# Recognizing a β-strand surface on a Kribbella DUF4397 protein

A surface built from β-strands poses a mixed chemical problem. Nonpolar side chains stand among polar and charged ones, with backbone groups running between them. A partner must cover the nonpolar atoms while replacing the hydrogen bonds that polar atoms give up when water is displaced. Here the target is a DUF4397 domain-containing protein from Kribbella, possibly a single domain of it, and the partner is a helical minibinder of 94 residues. Every structure and binding outcome described here comes from computational prediction rather than measurement.

Target sequence: MDGQDSGVPVDAVRAGPGQFRLAAERVEIDLLFATGGQTFRVISRPVDIGSGRYLVTVAVVAGPGAGSQLTVQVQVGSRLNRGRP

Starting binder: SIDEEVLRIFERKFRRVKDKESREEFINIVRTLLRKGFGRRLRNVLRLAKNKKISKETIRMIAQEIFREIGVPLITALTIIYILINIDPDDEEQ

This is the structural model for those sequences.
Amino acid sequence: MDGQDSGVPVDAVRAGPGQFRLAAERVEIDLLFATGGQTFRVISRPVDIGSGRYLVTVAVVAGPGAGSQLTVQVQVGSRLNRGRP
Amino acid sequence: SIDEEVLRIFERKFRRVKDKESREEFINIVRTLLRKGFGRRLRNVLRLAKNKKISKETIRMIAQEIFREIGVPLITALTIIYILINIDPDDEEQ
């Protein structure tokens, strides 16, 4: 109990600058992740290109190029940094 | 013809797209561009994409204007352009 967020959701314990492992069901609109000093939010339905890879269009919500959009490839099973708005 | 050449190249690149709905959408967009007379412009973009000395940003900017002229939504255009630039049909694994 004491090591588990007494009165705080489990997700709150994992909040902050951390990594998560990308699961297939998480490749969806509104996924937030960070890389290279930018934070991205997925804004498109994913396009499956095989071998656990998906194309998604993201909006840059923080960092260089904030307000822009680009398409990136994500890999199921890879570790991504948790995005912070 | 130029149009047939361009269509074949895009069809090969789109084989990597496993979602049939998306693949059909992308092919239909290219067919529409060809029907509207953009064949030479598309071939030029494909040739630029093979030239490693030309930045991907420059290629993306040129290609975006083509898709914008027929009203392709930006998200869809960016996805097709990503495939155009980064998917090499000769090196693709199935």

The starting binder approaches with two segments. In the first, the loop after helix 1 and the adjoining helix 2, V17 and F26 rest against target V47, K18 runs alongside target D48, and D19 and S22 engage target R45. In the second, helix 5 lays I75, L78, Y82 and I83 across a patch that includes target I43, L55, T57, Q69 and T71.

Each candidate is made from, and compared with, the reference: the best design so far, initially the starting binder. Substitutions always refer to the binder.

## K18G and T79A

When K18G and T79A enter the reference, predicted binding declines sharply. Loop residue K18 shares a backbone hydrogen bond with target D48 and lies along D48, I49 and G50, while T79 in helix 5 only grazes the target. The candidate has no reliably modelled complex. Both substitutions remove side-chain atoms, and glycine may loosen the loop, but their effects cannot be separated.

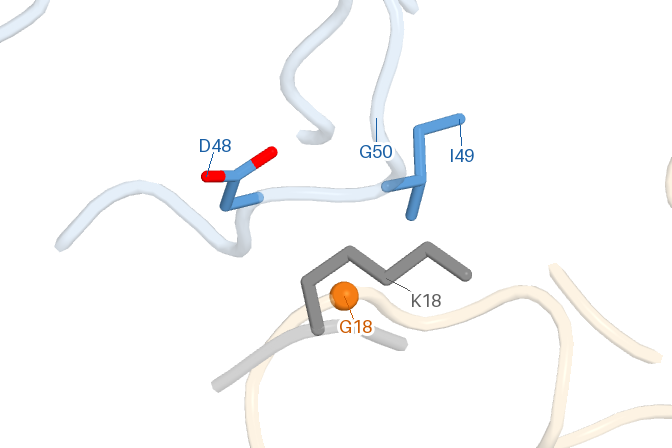
K18G overlaid on the reference pose near target D48, I49 and G50, with the old side chain gray, the new one orange and target residues blue. Dashes in these pictures mark polar contacts in a single prediction; the text goes by what most predictions agree on, which may be fewer bonds.

## V17Y and K18I

The short version for V17Y with K18I: binding is predicted to be much worse. V17 makes a compact nonpolar contact with target V47, and the candidate cannot be placed with confidence. Tyrosine may be too bulky there, or β-branched isoleucine may sit poorly at the neighboring loop position.

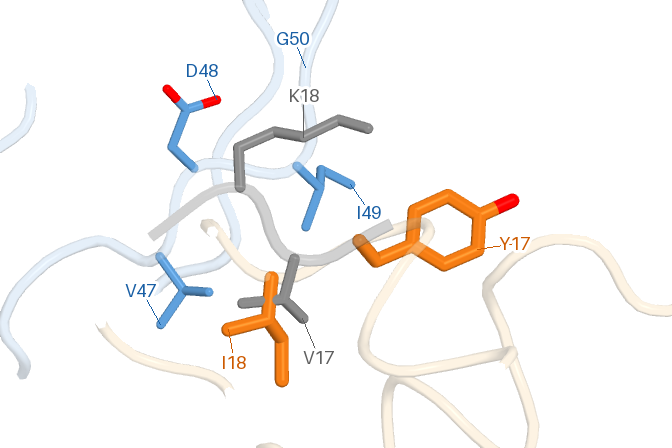
V17Y and K18I overlaid on the reference pose, with target V47, D48, I49 and G50.

## V17Y and T79L

Carrying V17Y and T79L, the binder is expected to bind far less readily. Again no dependable pose emerges. Both positions face target V47, so enlarging them together could crowd it. The recurrence of V17Y casts suspicion on tyrosine and leaves the merit of leucine at 79 unknown.

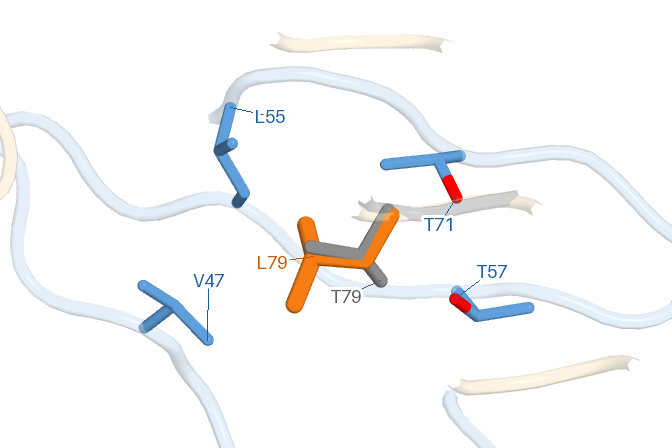
T79L overlaid on the reference pose among target V47, L55, T57 and T71.

## T79M

The T79M candidate is predicted to be a better binder than the reference. Threonine only skims target V47, L55, T57 and T71, whereas methionine settles against V47, L55 and V56. Its long, flexible, unbranched side chain plausibly reaches nonpolar surface that threonine leaves poorly covered, and methionine is also generally more at home in a helix. This candidate becomes the reference.

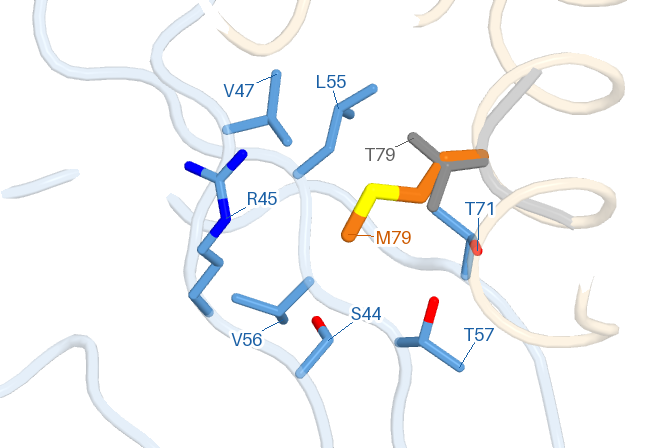
T79M and its target surroundings, including V47, L55, V56 and T57.

## K18I and L78F

With K18I and L78F introduced, modelled binding falls steeply. In the reference, L78 of helix 5 leans on target Q69 and hydrogen-bonds to T71 through a backbone group. The candidate's position is too uncertain for contacts to be read. A rigid ring may not fit leucine's place, but K18I also appeared in an earlier loss and could be responsible.

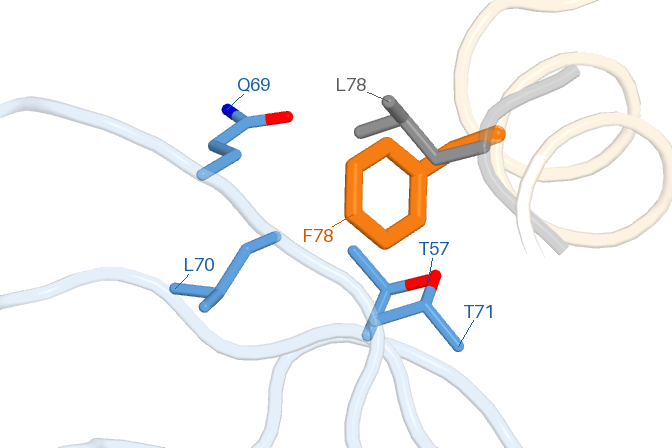
L78F overlaid on the reference pose beside target T57, Q69, L70 and T71.

## E93S

For E93S, the forecast is better binding. The substitution removes a negative charge from the binder's C-terminal tail, yet neither glutamate nor serine holds a persistent contact with the target at this stage. The contacts therefore do not explain the gain. E93S joins T79M in the reference.

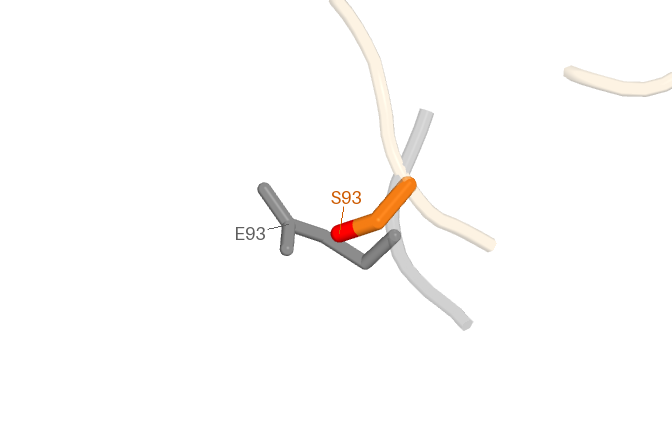
E93S, with no target residue near enough to be drawn.

## I75L and M79F

Bearing I75L and M79F, the binder is predicted to engage the target far less readily. In the reference, I75 touches target I43, S44 and T57 and makes a backbone hydrogen bond with T57, while M79 covers V47 and V56. No trustworthy arrangement is found for the candidate. Both positions stay hydrophobic, which suggests a problem of shape, though not which substitution causes it.

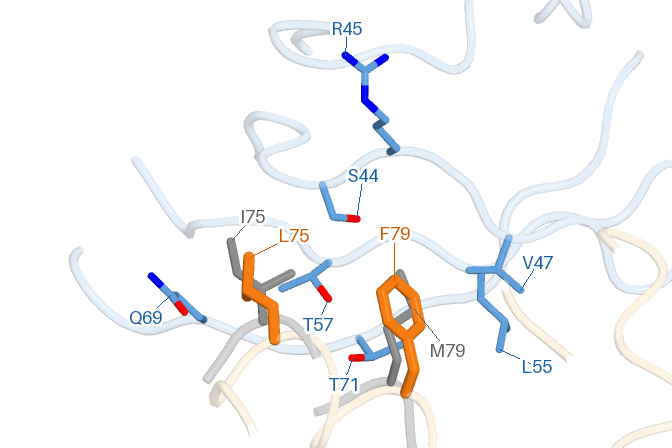
I75L and M79F with nearby target residues, including S44, V47, L55 and T57.

## L78N and M79V

The candidate with L78N and M79V is modelled as a much poorer binder than the reference. Asparagine gives up leucine's contact with target Q69 and its hydrogen bond to T71. Valine only brushes V47, L55, T57 and T71, much as the similarly shaped threonine did. The backbone hydrogen bond between I75 and target T57 also disappears, so the pair seems to unseat this stretch of helix 5.

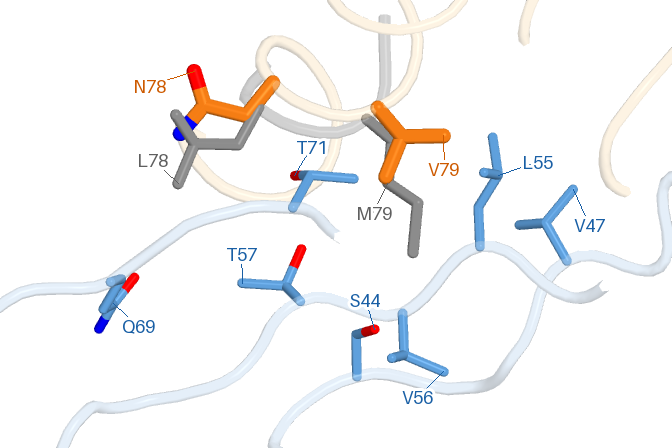
L78N and M79V facing target residues that include V47, L55, Q69 and T71.

## K18E and Y82N

When K18E and Y82N are introduced, predicted binding drops heavily, and the model cannot settle on a complex. Y82 in helix 5 spreads its ring over target L55 and T71, an area that small, polar asparagine could hardly cover. K18E puts a negative charge near target D48. Either change could contribute.

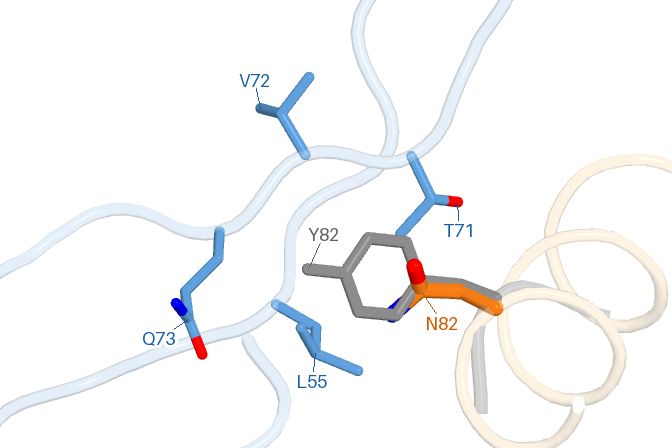
Y82N overlaid on the reference pose near target L55, T71, V72 and Q73.

## K18E and L78I

In brief, K18E with L78I is expected to bind much worse. Glutamate preserves the backbone hydrogen bond to target D48 and the contacts with D48, I49 and G50, and D19 gains its own backbone bond to D48. Helix 5 is more disturbed: isoleucine at 78 trades target Q69 and T71 for L70, and I75 loses its bond to T57. This points toward L78I, although a cost from the charge reversal cannot be excluded.

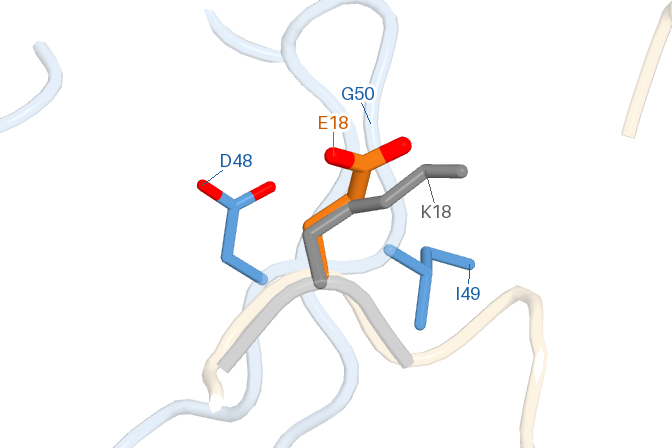
K18E alongside target D48, I49 and G50.

## L78V

With L78V alone, the binder is predicted to bind far less readily. Valine makes only glancing contact with target T57 and T71, losing both the Q69 contact and the backbone hydrogen bond to T71. Position 78 thus matters in its own right. Together with the paired substitutions to phenylalanine, asparagine and isoleucine, this suggests a need for leucine's particular length and branching.

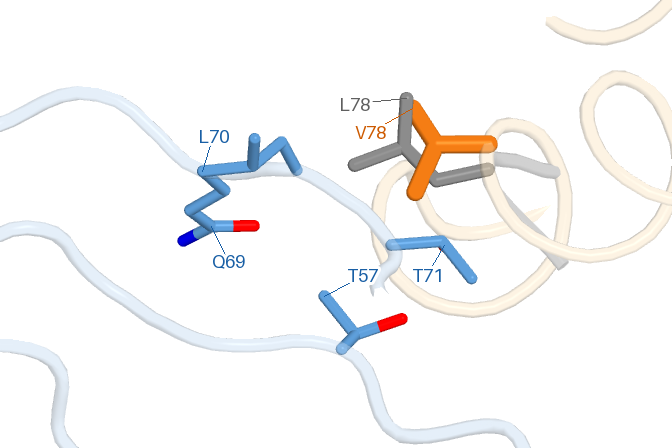
L78V near target T57, Q69, L70 and T71.

## I75S

The I75S candidate is predicted to bind about as well as the reference. Serine lets go of target I43 and S44 but keeps the contact and backbone hydrogen bond with T57. Elsewhere, binder E21 gains a salt bridge with target R45, and binder L74 meets target Q69. These gains may offset the loss, or the T57 bond may matter more than side-chain bulk. The reference keeps I75.

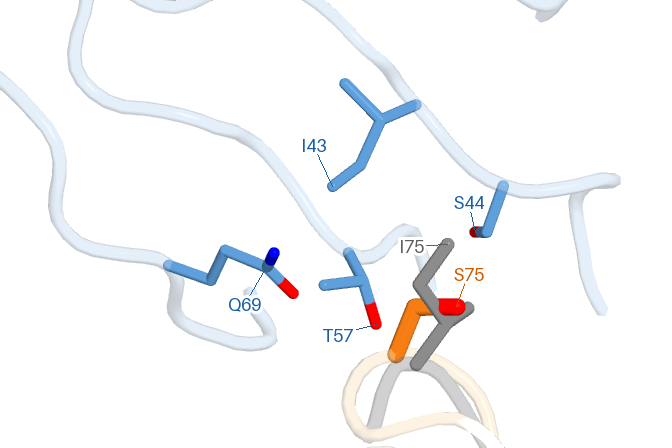
I75S with target I43, S44, T57 and Q69.

## N86Y and I87L

When N86Y and I87L enter the reference, predicted binding improves. Position 86, at the end of helix 5, has no lasting target contact before or after. In the following loop, leucine at 87 reaches target I49, a nonpolar contact that isoleucine did not sustain. Binder D19 also gains a hydrogen bond to the backbone of target D48, and Y82 gains one to target Q73. The pair appears to improve the seating of both segments, but neither substitution can take sole credit. Both are carried forward.

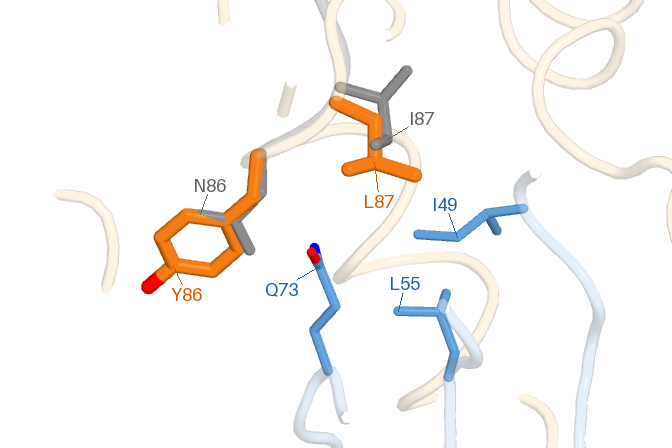
N86Y and I87L with target I49, L55 and Q73.

## D19R and Q94W

The outlook for D19R with Q94W is weaker predicted binding. D19 forms a salt bridge with target R45 and a hydrogen bond to the D48 backbone. Arginine keeps neither, and binder S22 slips off target V47. At the C-terminus, tryptophan loses glutamine's faint contact with target R53 and Q73. Replacing the acidic partner of R45 with a like charge is the more plausible cause, though it is not tested alone.

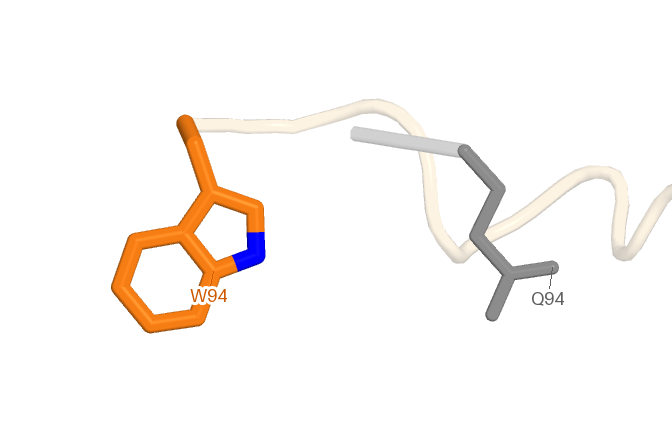
Q94W, with the reference binder overlaid on the candidate's pose and no target residue close enough to draw.

## R16K

Carrying R16K, the binder is expected to bind less readily. Both side chains at this helix 1 position are positive, and both merely graze target D48 and I49, with lysine also skimming G50. The clearer change is the loss of the hydrogen bond from D19 to the target D48 backbone. Arginine may help position the loop indirectly.

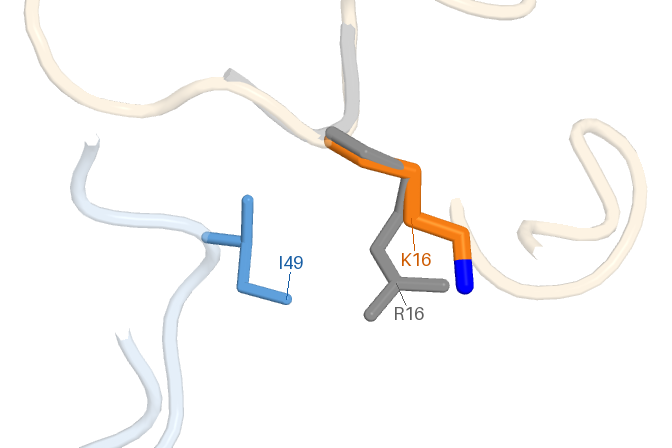
R16K near target I49.

## E21K and E92A

The candidate with E21K and E92A is modelled as a far weaker binder than the reference. E21 in helix 2 lightly touches target R45, and E92 in the tail lightly touches target S51. Neither replacement holds a contact, and the D19 bond to the D48 backbone is lost again. Lysine may be repelled by R45, but these modest contact changes do not fully account for so large a decline.

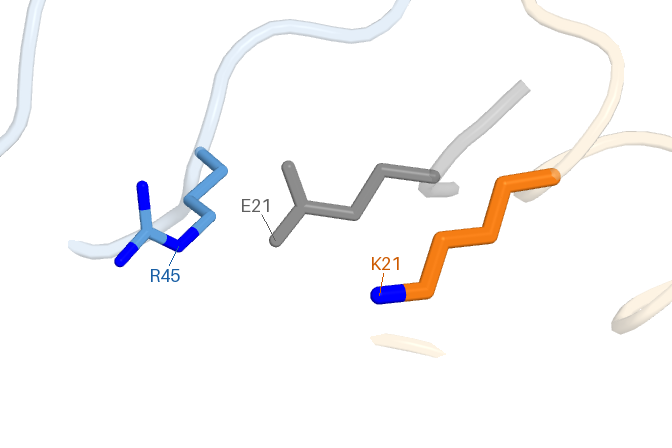
E21K near target R45.

## S22T

Once S22T is introduced, predicted binding declines. Serine in helix 2 hydrogen-bonds to target R45 and touches V47, while threonine keeps only the V47 contact. Binder F26 also leaves V47, and the bonds from D19 to target D48 and from I75 to target T57 vanish. The added methyl group may displace the binder enough to disturb both segments.

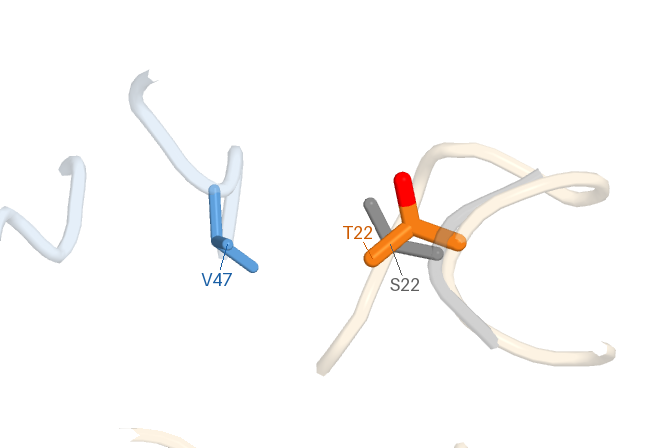
S22T near target V47, with the reference binder overlaid on the candidate's pose.

## Y82I

The short version for Y82I: much weaker binding is predicted. Isoleucine still meets target L55 and T71 but has no hydroxyl to bond with Q73. Further along the helix, I75 loses target I43 and S44 and its backbone bond to T57. Tyrosine's broad ring and polar tip probably help seat helix 5, a reading consistent with the earlier candidate containing Y82N.

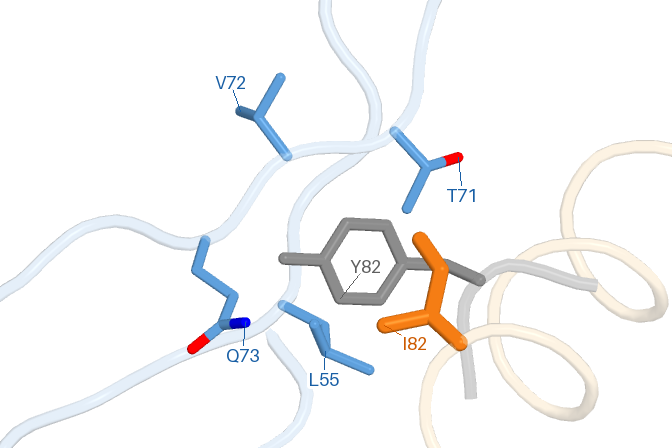
Y82I facing target L55, T71, V72 and Q73.

## I75L

With I75L alone, the binder is predicted to bind less readily. Leucine stays against target T57 but loses the backbone hydrogen bond to it, along with the I43 and S44 contacts. Serine also lost those contacts, yet kept the bond and held its predicted binding. The comparison suggests that preserving the T57 bond counts for more here than hydrophobicity. I75 is retained.

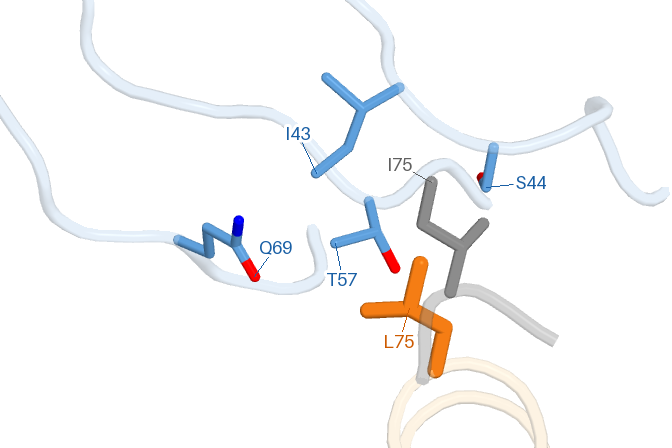
I75L with target I43, S44, T57 and Q69.

## The resulting design

The best design combines T79M, N86Y, I87L and E93S. It is predicted to bind far better than the starting binder, with a confidently modelled interface. That model also shows a salt bridge between binder E25 and target R45, and a backbone hydrogen bond between binder S93 and target R53 that was not evident when E93S first entered.

Final binder: SIDEEVLRIFERKFRRVKDKESREEFINIVRTLLRKGFGRRLRNVLRLAKNKKISKETIRMIAQEIFREIGVPLITALMIIYILIYLDPDDESQ

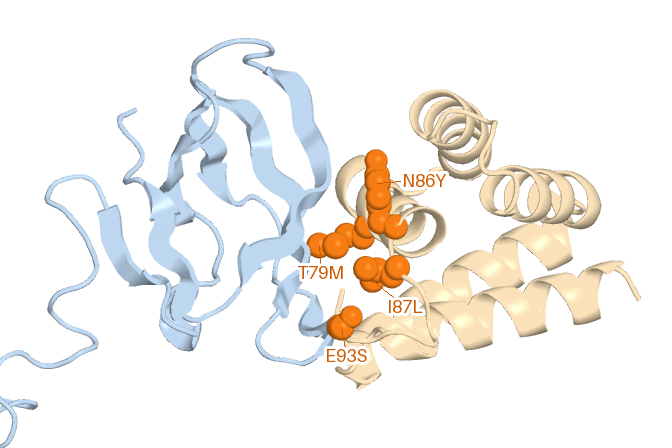
The final complex, with the target pale blue, the binder pale orange and side chains that differ from the start as orange spheres.

## What this target asks of a binder

The predictions favor close nonpolar coverage of target V47, I49, L55 and V56. Long, flexible methionine suits binder position 79, with V17, F26 and I83 around the same patch and L87, introduced together with Y86, extending coverage to I49. Along helix 5, they favor leucine at 78 against target Q69 and T71, and tyrosine at 82 to cover L55 and bond to Q73. Position 75 accepts isoleucine or serine, both of which preserve the backbone hydrogen bond with target T57.

Around target R45, the models prefer acidic partners, as at binder positions 19, 21 and 25, and a small serine at 22. They also favor keeping the loop hydrogen-bonded to the target D48 backbone, with arginine at 16. Lysine at 18 is the cautious choice, although it was never varied alone. In the tail, serine is preferred to glutamate at 93, for reasons that remain unclear.

The predictions argue against short or β-branched side chains at 78 and 79 and against losing the ring at 82. Less firmly, they discourage positive charges near target R45 and added bulk at 17. Even conservative exchanges deserve caution, since R16K, S22T and I75L each cost a hydrogen bond involving the backbone and each lower predicted binding.